Scientist: The target is a type VI secretion protein from Alphaproteobacteria, possibly just one domain of it: MSIPIVTMASLAQCPHAIPATLISSATKVLVMGAPPMVMGDKGLVAGCPFQLPGPTPSPCVTLMLTGASSKILVEGKPVLKMNPGDMGVAATQAPQGPVIWVNVQAKVLAT

The starting design is a 72-residue minibinder: GPREELDNFASQINDAYIDDGYILLRRRDFVEDGIEYTELFYRGKDGRNYVAIFAFDEKEDRIYLEFYELPQ

Modelled complex:
Amino acid sequence: MSIPIVTMASLAQCPHAIPATLISSATKVLVMGAPPMVMGDKGLVAGCPFQLPGPTPSPCVTLMLTGASSKILVEGKPVLKMNPGDMGVAATQAPQGPVIWVNVQAKVLAT
Amino acid sequence: GPREELDNFASQINDAYIDDGYILLRRRDFVEDGIEYTELFYRGKDGRNYVAIFAFDEKEDRIYLEFYELPQ
Repeated sequence: MSIPIVTMASLAQCPHAIPATLISSATKVLVMGAPPMVMGDKGLVAGCPFQLPGPTPSPCVTLMLTGASSKILVEGKPVLKMNPGDMGVAATQAPQGPVIWVNVQAKVLAT
Repeated sequence: GPREELDNFASQINDAYIDDGYILLRRRDFVEDGIEYTELFYRGKDGRNYVAIFAFDEKEDRIYLEFYELPQ
């Protein structure tokens, strides 16, 4: 099944609807005008207000992206595609819920 | 070199699309205004025609990849 490649131009949110800044390490390729995300690249979240009961602050700080392509490498690393397992995480590495993909280019796909 | 890097990336993209059931109809390689291009023309599983356009801008040392459905 083909799934869109995630680029820096994608709009992603943590599970609590806070937009992330996507940071791509790719410098040599543009996909539909933006650098693709590759394995190891993360999203950064600032200002997530989430609290556990208590209340105990537990804000999302990164997006852990897990959709590595099996076929397509950019600069030696698999490109990332959207994956249901993409996760917002707290500074403790605790999973906070799934990434919300608000907008991703739909033309260039990967398996 | 630029052509070599473009060929390698285009080969990987083609392999992924072939594995997804696309049929490669044609490949064009050319140079225009000092920019290396490769176009891969496909028939999709839906019976529609598509093009993957690769460009290497040597000035910026980058590959651009775009993918479009061709008009009917």

How does it sit?

Colleague: Its fourth strand runs along a target strand, with binder Ile63 and Leu65 making backbone hydrogen bonds to the target's Lys28, Leu30 and Met32. From the binder's first helix, Phe9 and Ile13 rest against target Val29, Val74 and Ile72, while Gln12 and Tyr17 hydrogen-bond to the target backbone. Salt bridges join binder Asp19 to target Lys71 and binder Asp61 to target Lys28. All structures and outcomes here are predictions, with no measurements behind them.

Scientist: What does Tyr17→Gln do in the first helix?

Colleague: The modelled interface deteriorates sharply, so the starting design remains the incumbent. Tyrosine hydrogen-bonds to the backbone of target Leu109, whereas the variant cannot be placed reliably. Glutamine may lack the reach or ring surface needed here.

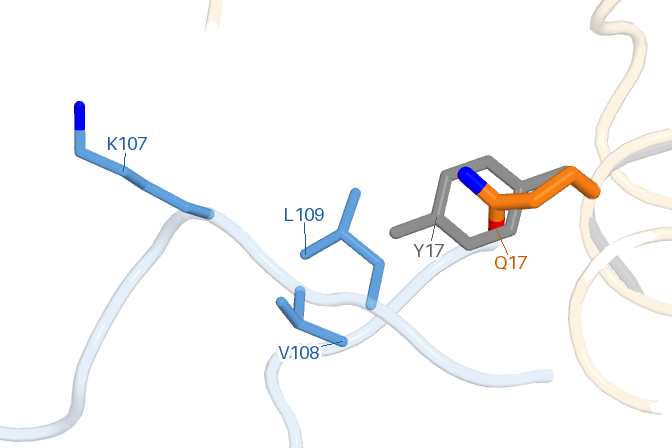
Tyr17→Gln overlaid on the earlier pose near target Lys107, Val108 and Leu109, with the old side chain gray, the new orange and the target blue. Dashes in these pictures mark polar contacts in a single prediction; only those that persist from model to model count as bonds in the text.

Scientist: And Arg48→Lys, in the third strand?

Colleague: The prediction is essentially unchanged, and arginine stays. Neither side chain makes lasting contact with the target, and both are positively charged.

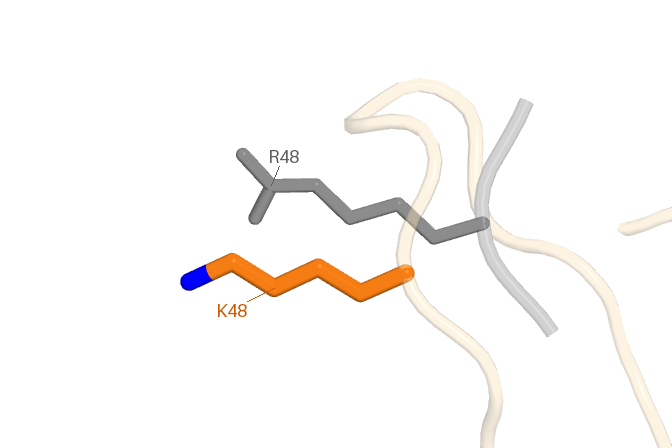
Arg48→Lys, with no target residue close enough to draw.

Scientist: What about Ala16→Ser, in the first helix?

Colleague: A large predicted gain makes this variant the incumbent. Alanine only grazes target Ile72 and Thr111. Serine settles against target Lys71 and Ile72 and hydrogen-bonds to Thr111, including its backbone. Binder Asp20 gains a bond to the backbone of target Ser2, though binder Asp19 loses its salt bridge. The hydroxyl probably satisfies polar groups that a methyl cannot.

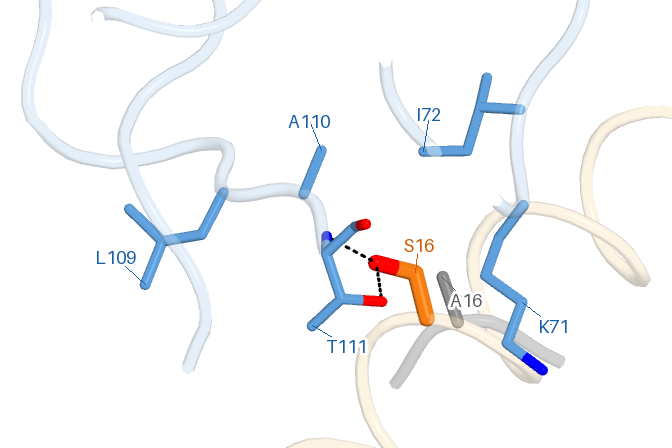
Ala16→Ser beside target Lys71, Ile72 and Thr111.

Scientist: How does Ser16→Asp compare?

Colleague: The modelled interface improves, and Asp16 is carried forward. Aspartate keeps the hydrogen bonding to target Thr111 and lies against both it and Ile72. Binder Asp19 regains its salt bridge, while binder Asp20 meets Thr111 but loses its bond to the Ser2 backbone. A compact carboxylate plausibly suits this polar spot near the target's positive Lys71.

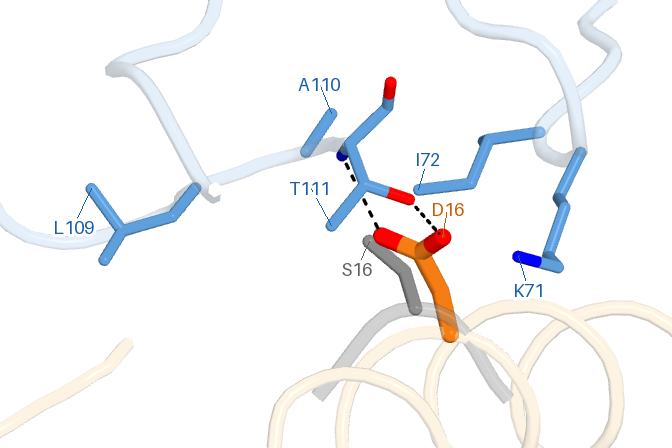
Ser16→Asp with target Lys71, Ile72 and Thr111.

Scientist: And Asp16→Tyr?

Colleague: That brings a large predicted loss, so aspartate stays. Where Asp16 bonds to target Thr111, the tyrosine variant has no dependable bound arrangement. Its ring may be too bulky to bring the hydroxyl into position.

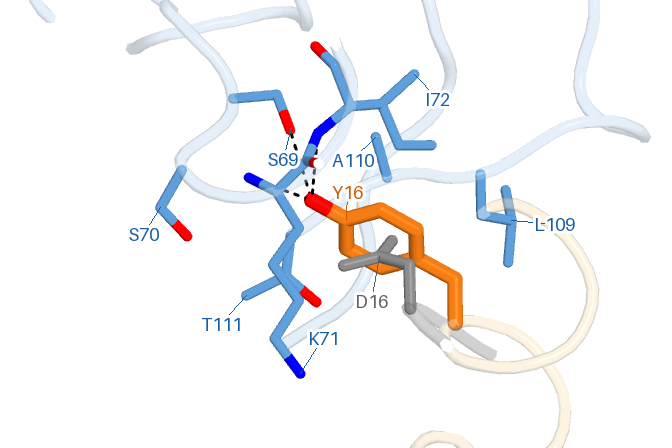
Asp16→Tyr near target Lys71, Ile72, Ala110 and Thr111.

Scientist: What happens with Ile63→Val, in the fourth strand?

Colleague: The modelled interface deteriorates greatly, and the incumbent keeps isoleucine. Both residues make the same backbone hydrogen bonds to target Lys28 and Leu30, so the contacts don't explain it. Isoleucine's extra carbon might support the packing around this strand.

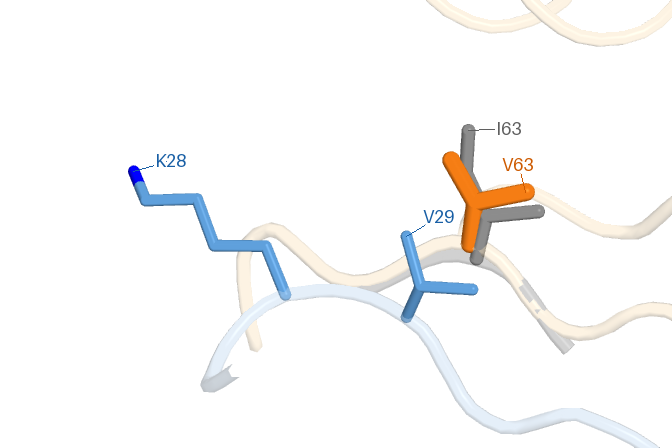
Ile63→Val beside target Lys28 and Val29.

Scientist: How does Phe9→Leu fare in the first helix?

Colleague: The predicted loss is large, and Phe9 remains. Its ring rests on target Val29 and Val74, while leucine merely brushes Val29, Ile72 and Leu73. This hydrophobic patch seems to need the broader side chain.

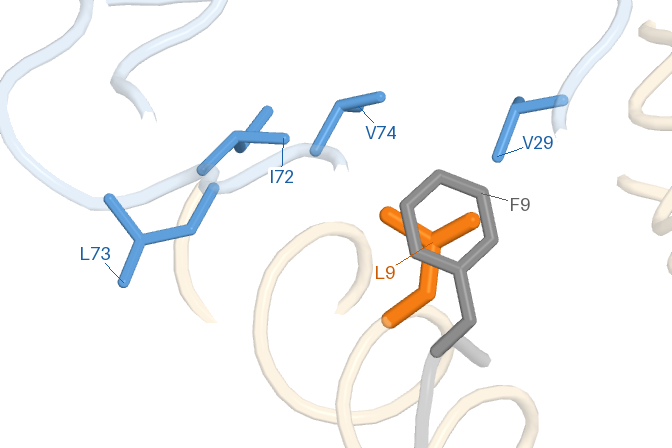
Phe9→Leu facing target Val29, Ile72, Leu73 and Val74.

Scientist: What about Glu66→Phe, in the fourth strand?

Colleague: The modelled interface holds level, so the substitution is not adopted. Either side chain leans on target Met32, and binder Arg62 loses contact with target Leu30. An aromatic ring can suit methionine, but apparently adds little here.

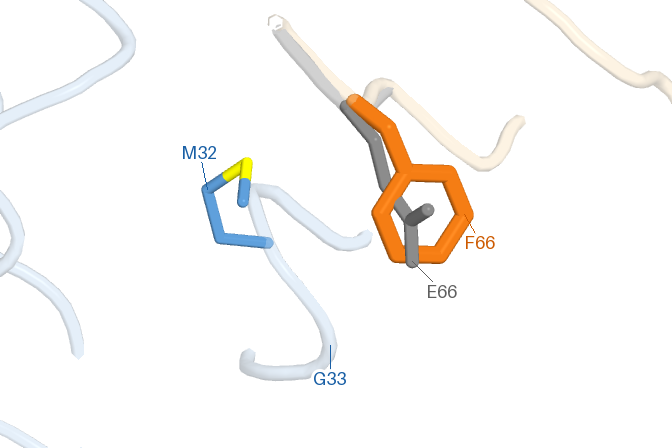
Glu66→Phe near target Met32 and Gly33.

Scientist: And Asp57→Lys, in the third strand?

Colleague: It gives a predicted gain, and Lys57 joins Asp16 in the incumbent. Neither the old nor the new residue touches the target consistently, and binder Arg62 loses its contact with target Leu30, so the contacts offer no explanation. Reversing a charge might ease repulsion within this acidic binder.

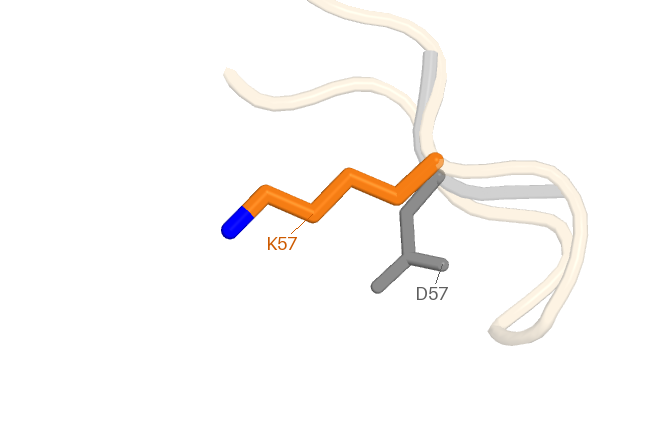
Asp57→Lys, with no target residue near enough to show.

Scientist: What does Glu66→Asp do?

Colleague: There is no appreciable predicted change, and glutamate stays. The shorter aspartate only skims target Met32 and Gly33, while binder Tyr17 gains a hydrogen bond to the backbone of target Lys107. Close contact with Met32 from this position appears dispensable.

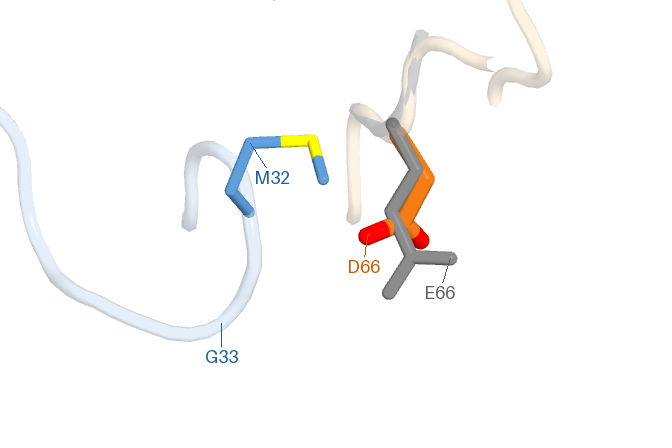
Glu66→Asp beside target Met32 and Gly33.

Scientist: How about Asp16→Ala, in the first helix?

Colleague: The modelled interface deteriorates markedly, so Asp16 is retained. Alanine touches target Ala110 and bonds through its backbone to target Ser2, but the hydrogen bonds to Thr111 disappear. Binder Asp20 also loses its Ser2 hydrogen bond and its Thr111 contact. Taken together, the variants here suggest a need for a small side chain that can hydrogen-bond.

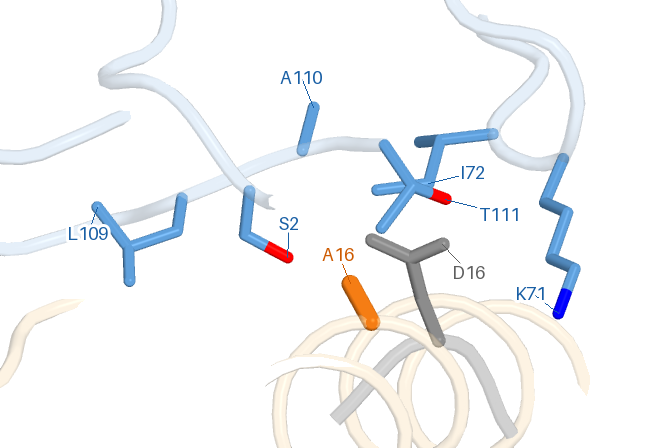
Asp16→Ala among target Ser2, Ile72, Ala110 and Thr111.

Scientist: What comes of Leu65→Val, in the fourth strand?

Colleague: A large predicted loss leaves leucine in place. Valine preserves the backbone bonds to target Leu30 and Met32 and still touches Val108, so the contacts reveal no clear cause. Being shorter and branched nearer the backbone, it may fill the space less well.

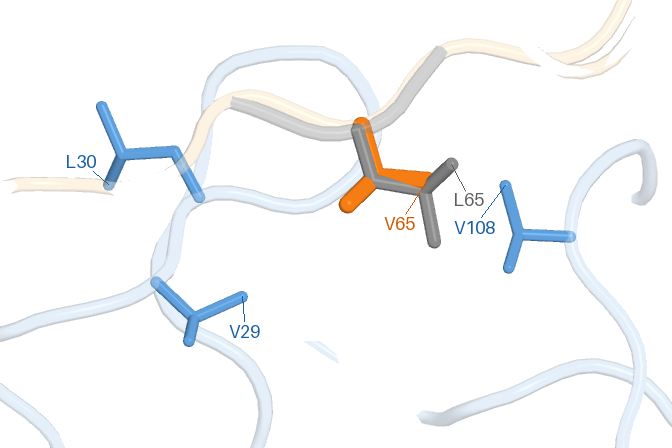
Leu65→Val with target Val29, Leu30 and Val108.

Scientist: And Phe67→Ile, further along that strand?

Colleague: The prediction hardly moves, and the incumbent stands. Phenylalanine lies against target Lys107, and isoleucine reaches both Lys107 and Val108. Either hydrophobic side chain seems adequate, so the ring is probably not essential.

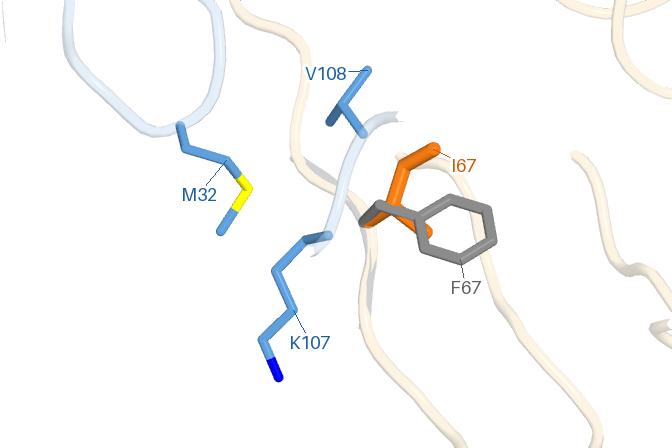
Phe67→Ile near target Met32, Lys107 and Val108.

Scientist: What about Asp61→Gln, in the same strand?

Colleague: The modelled interface fares about the same, and Asp61 stays. Its salt bridge to target Lys28 gives way to a glancing touch. Water competes for charged groups, which may be why this pair seems to contribute little.

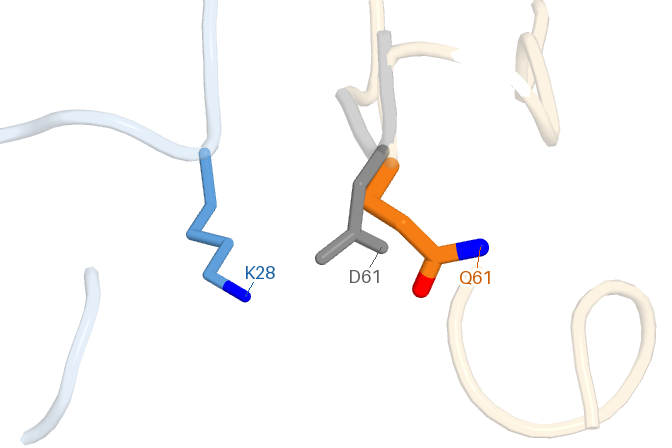
Asp61→Gln beside target Lys28.

Scientist: What does Phe9→Leu do now that the binder carries Lys57?

Colleague: It is a predicted loss again, though less severe, and phenylalanine is kept. Leucine holds the contact with target Val29 but gives up Val74. New contacts from binder Gln12 to target Ile72 and binder Asp16 to target Ala110 apparently fail to make up for the ring.

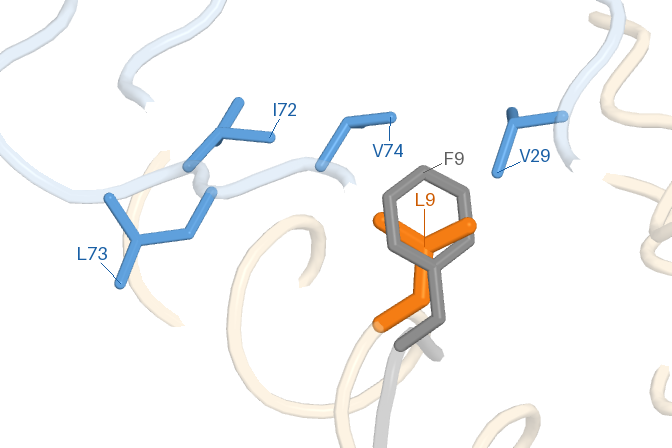
Phe9→Leu with target Val29, Ile72, Leu73 and Val74.

Scientist: And Arg62→Glu, in the fourth strand?

Colleague: The modelled interface deteriorates steeply, so arginine remains. Both residues lie against target Lys28, but arginine also hydrogen-bonds to the backbone of target Thr27. Glutamate's side chain cannot donate that bond, which may matter more than any attraction to the lysine.

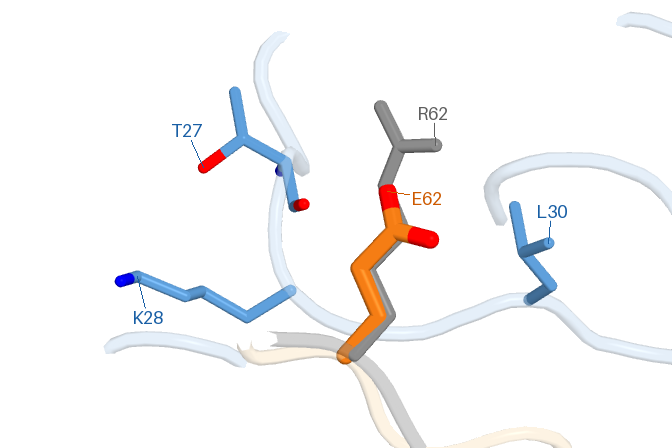
Arg62→Glu near target Thr27, Lys28 and Leu30.

Scientist: Which design comes out best overall?

Colleague: The one carrying Ala16→Asp and Asp57→Lys. It shows a large predicted gain over the start, and its interface is modelled with confidence.

Its sequence is: GPREELDNFASQINDDYIDDGYILLRRRDFVEDGIEYTELFYRGKDGRNYVAIFAFKEKEDRIYLEFYELPQ

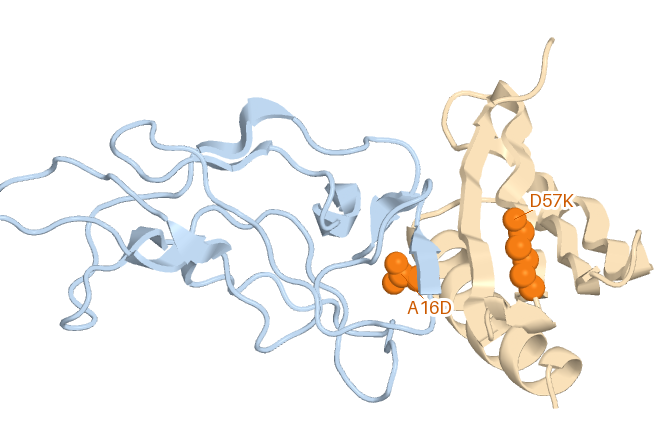
The final complex, with the target pale blue, the binder pale orange and the side chains that differ from the start as orange spheres.

Scientist: So what does this target want from a binder?

Colleague: The predictions favor a strand paired with the target backbone from Lys28 to Met32, alongside a helix covering the hydrophobic patch of Val29, Ile72 and Val74 and reaching Thr111.

On the binder's helix, they favor a broad aromatic ring at 9, tyrosine at 17 and a compact hydrogen-bonding residue at 16, where aspartate outdoes serine. On the strand, they favor the fuller aliphatic side chains of Ile63 and Leu65, plus Arg62 as a donor to the target backbone. Away from the interface, lysine is preferred to aspartate at 57, for uncertain reasons. Binder positions 48, 61, 66 and 67 tolerate the substitutions tried.

The predictions argue against shrinking the side chains at 9, 63 or 65, putting glutamine at 17, placing alanine or tyrosine at 16, and reversing the charge at 62.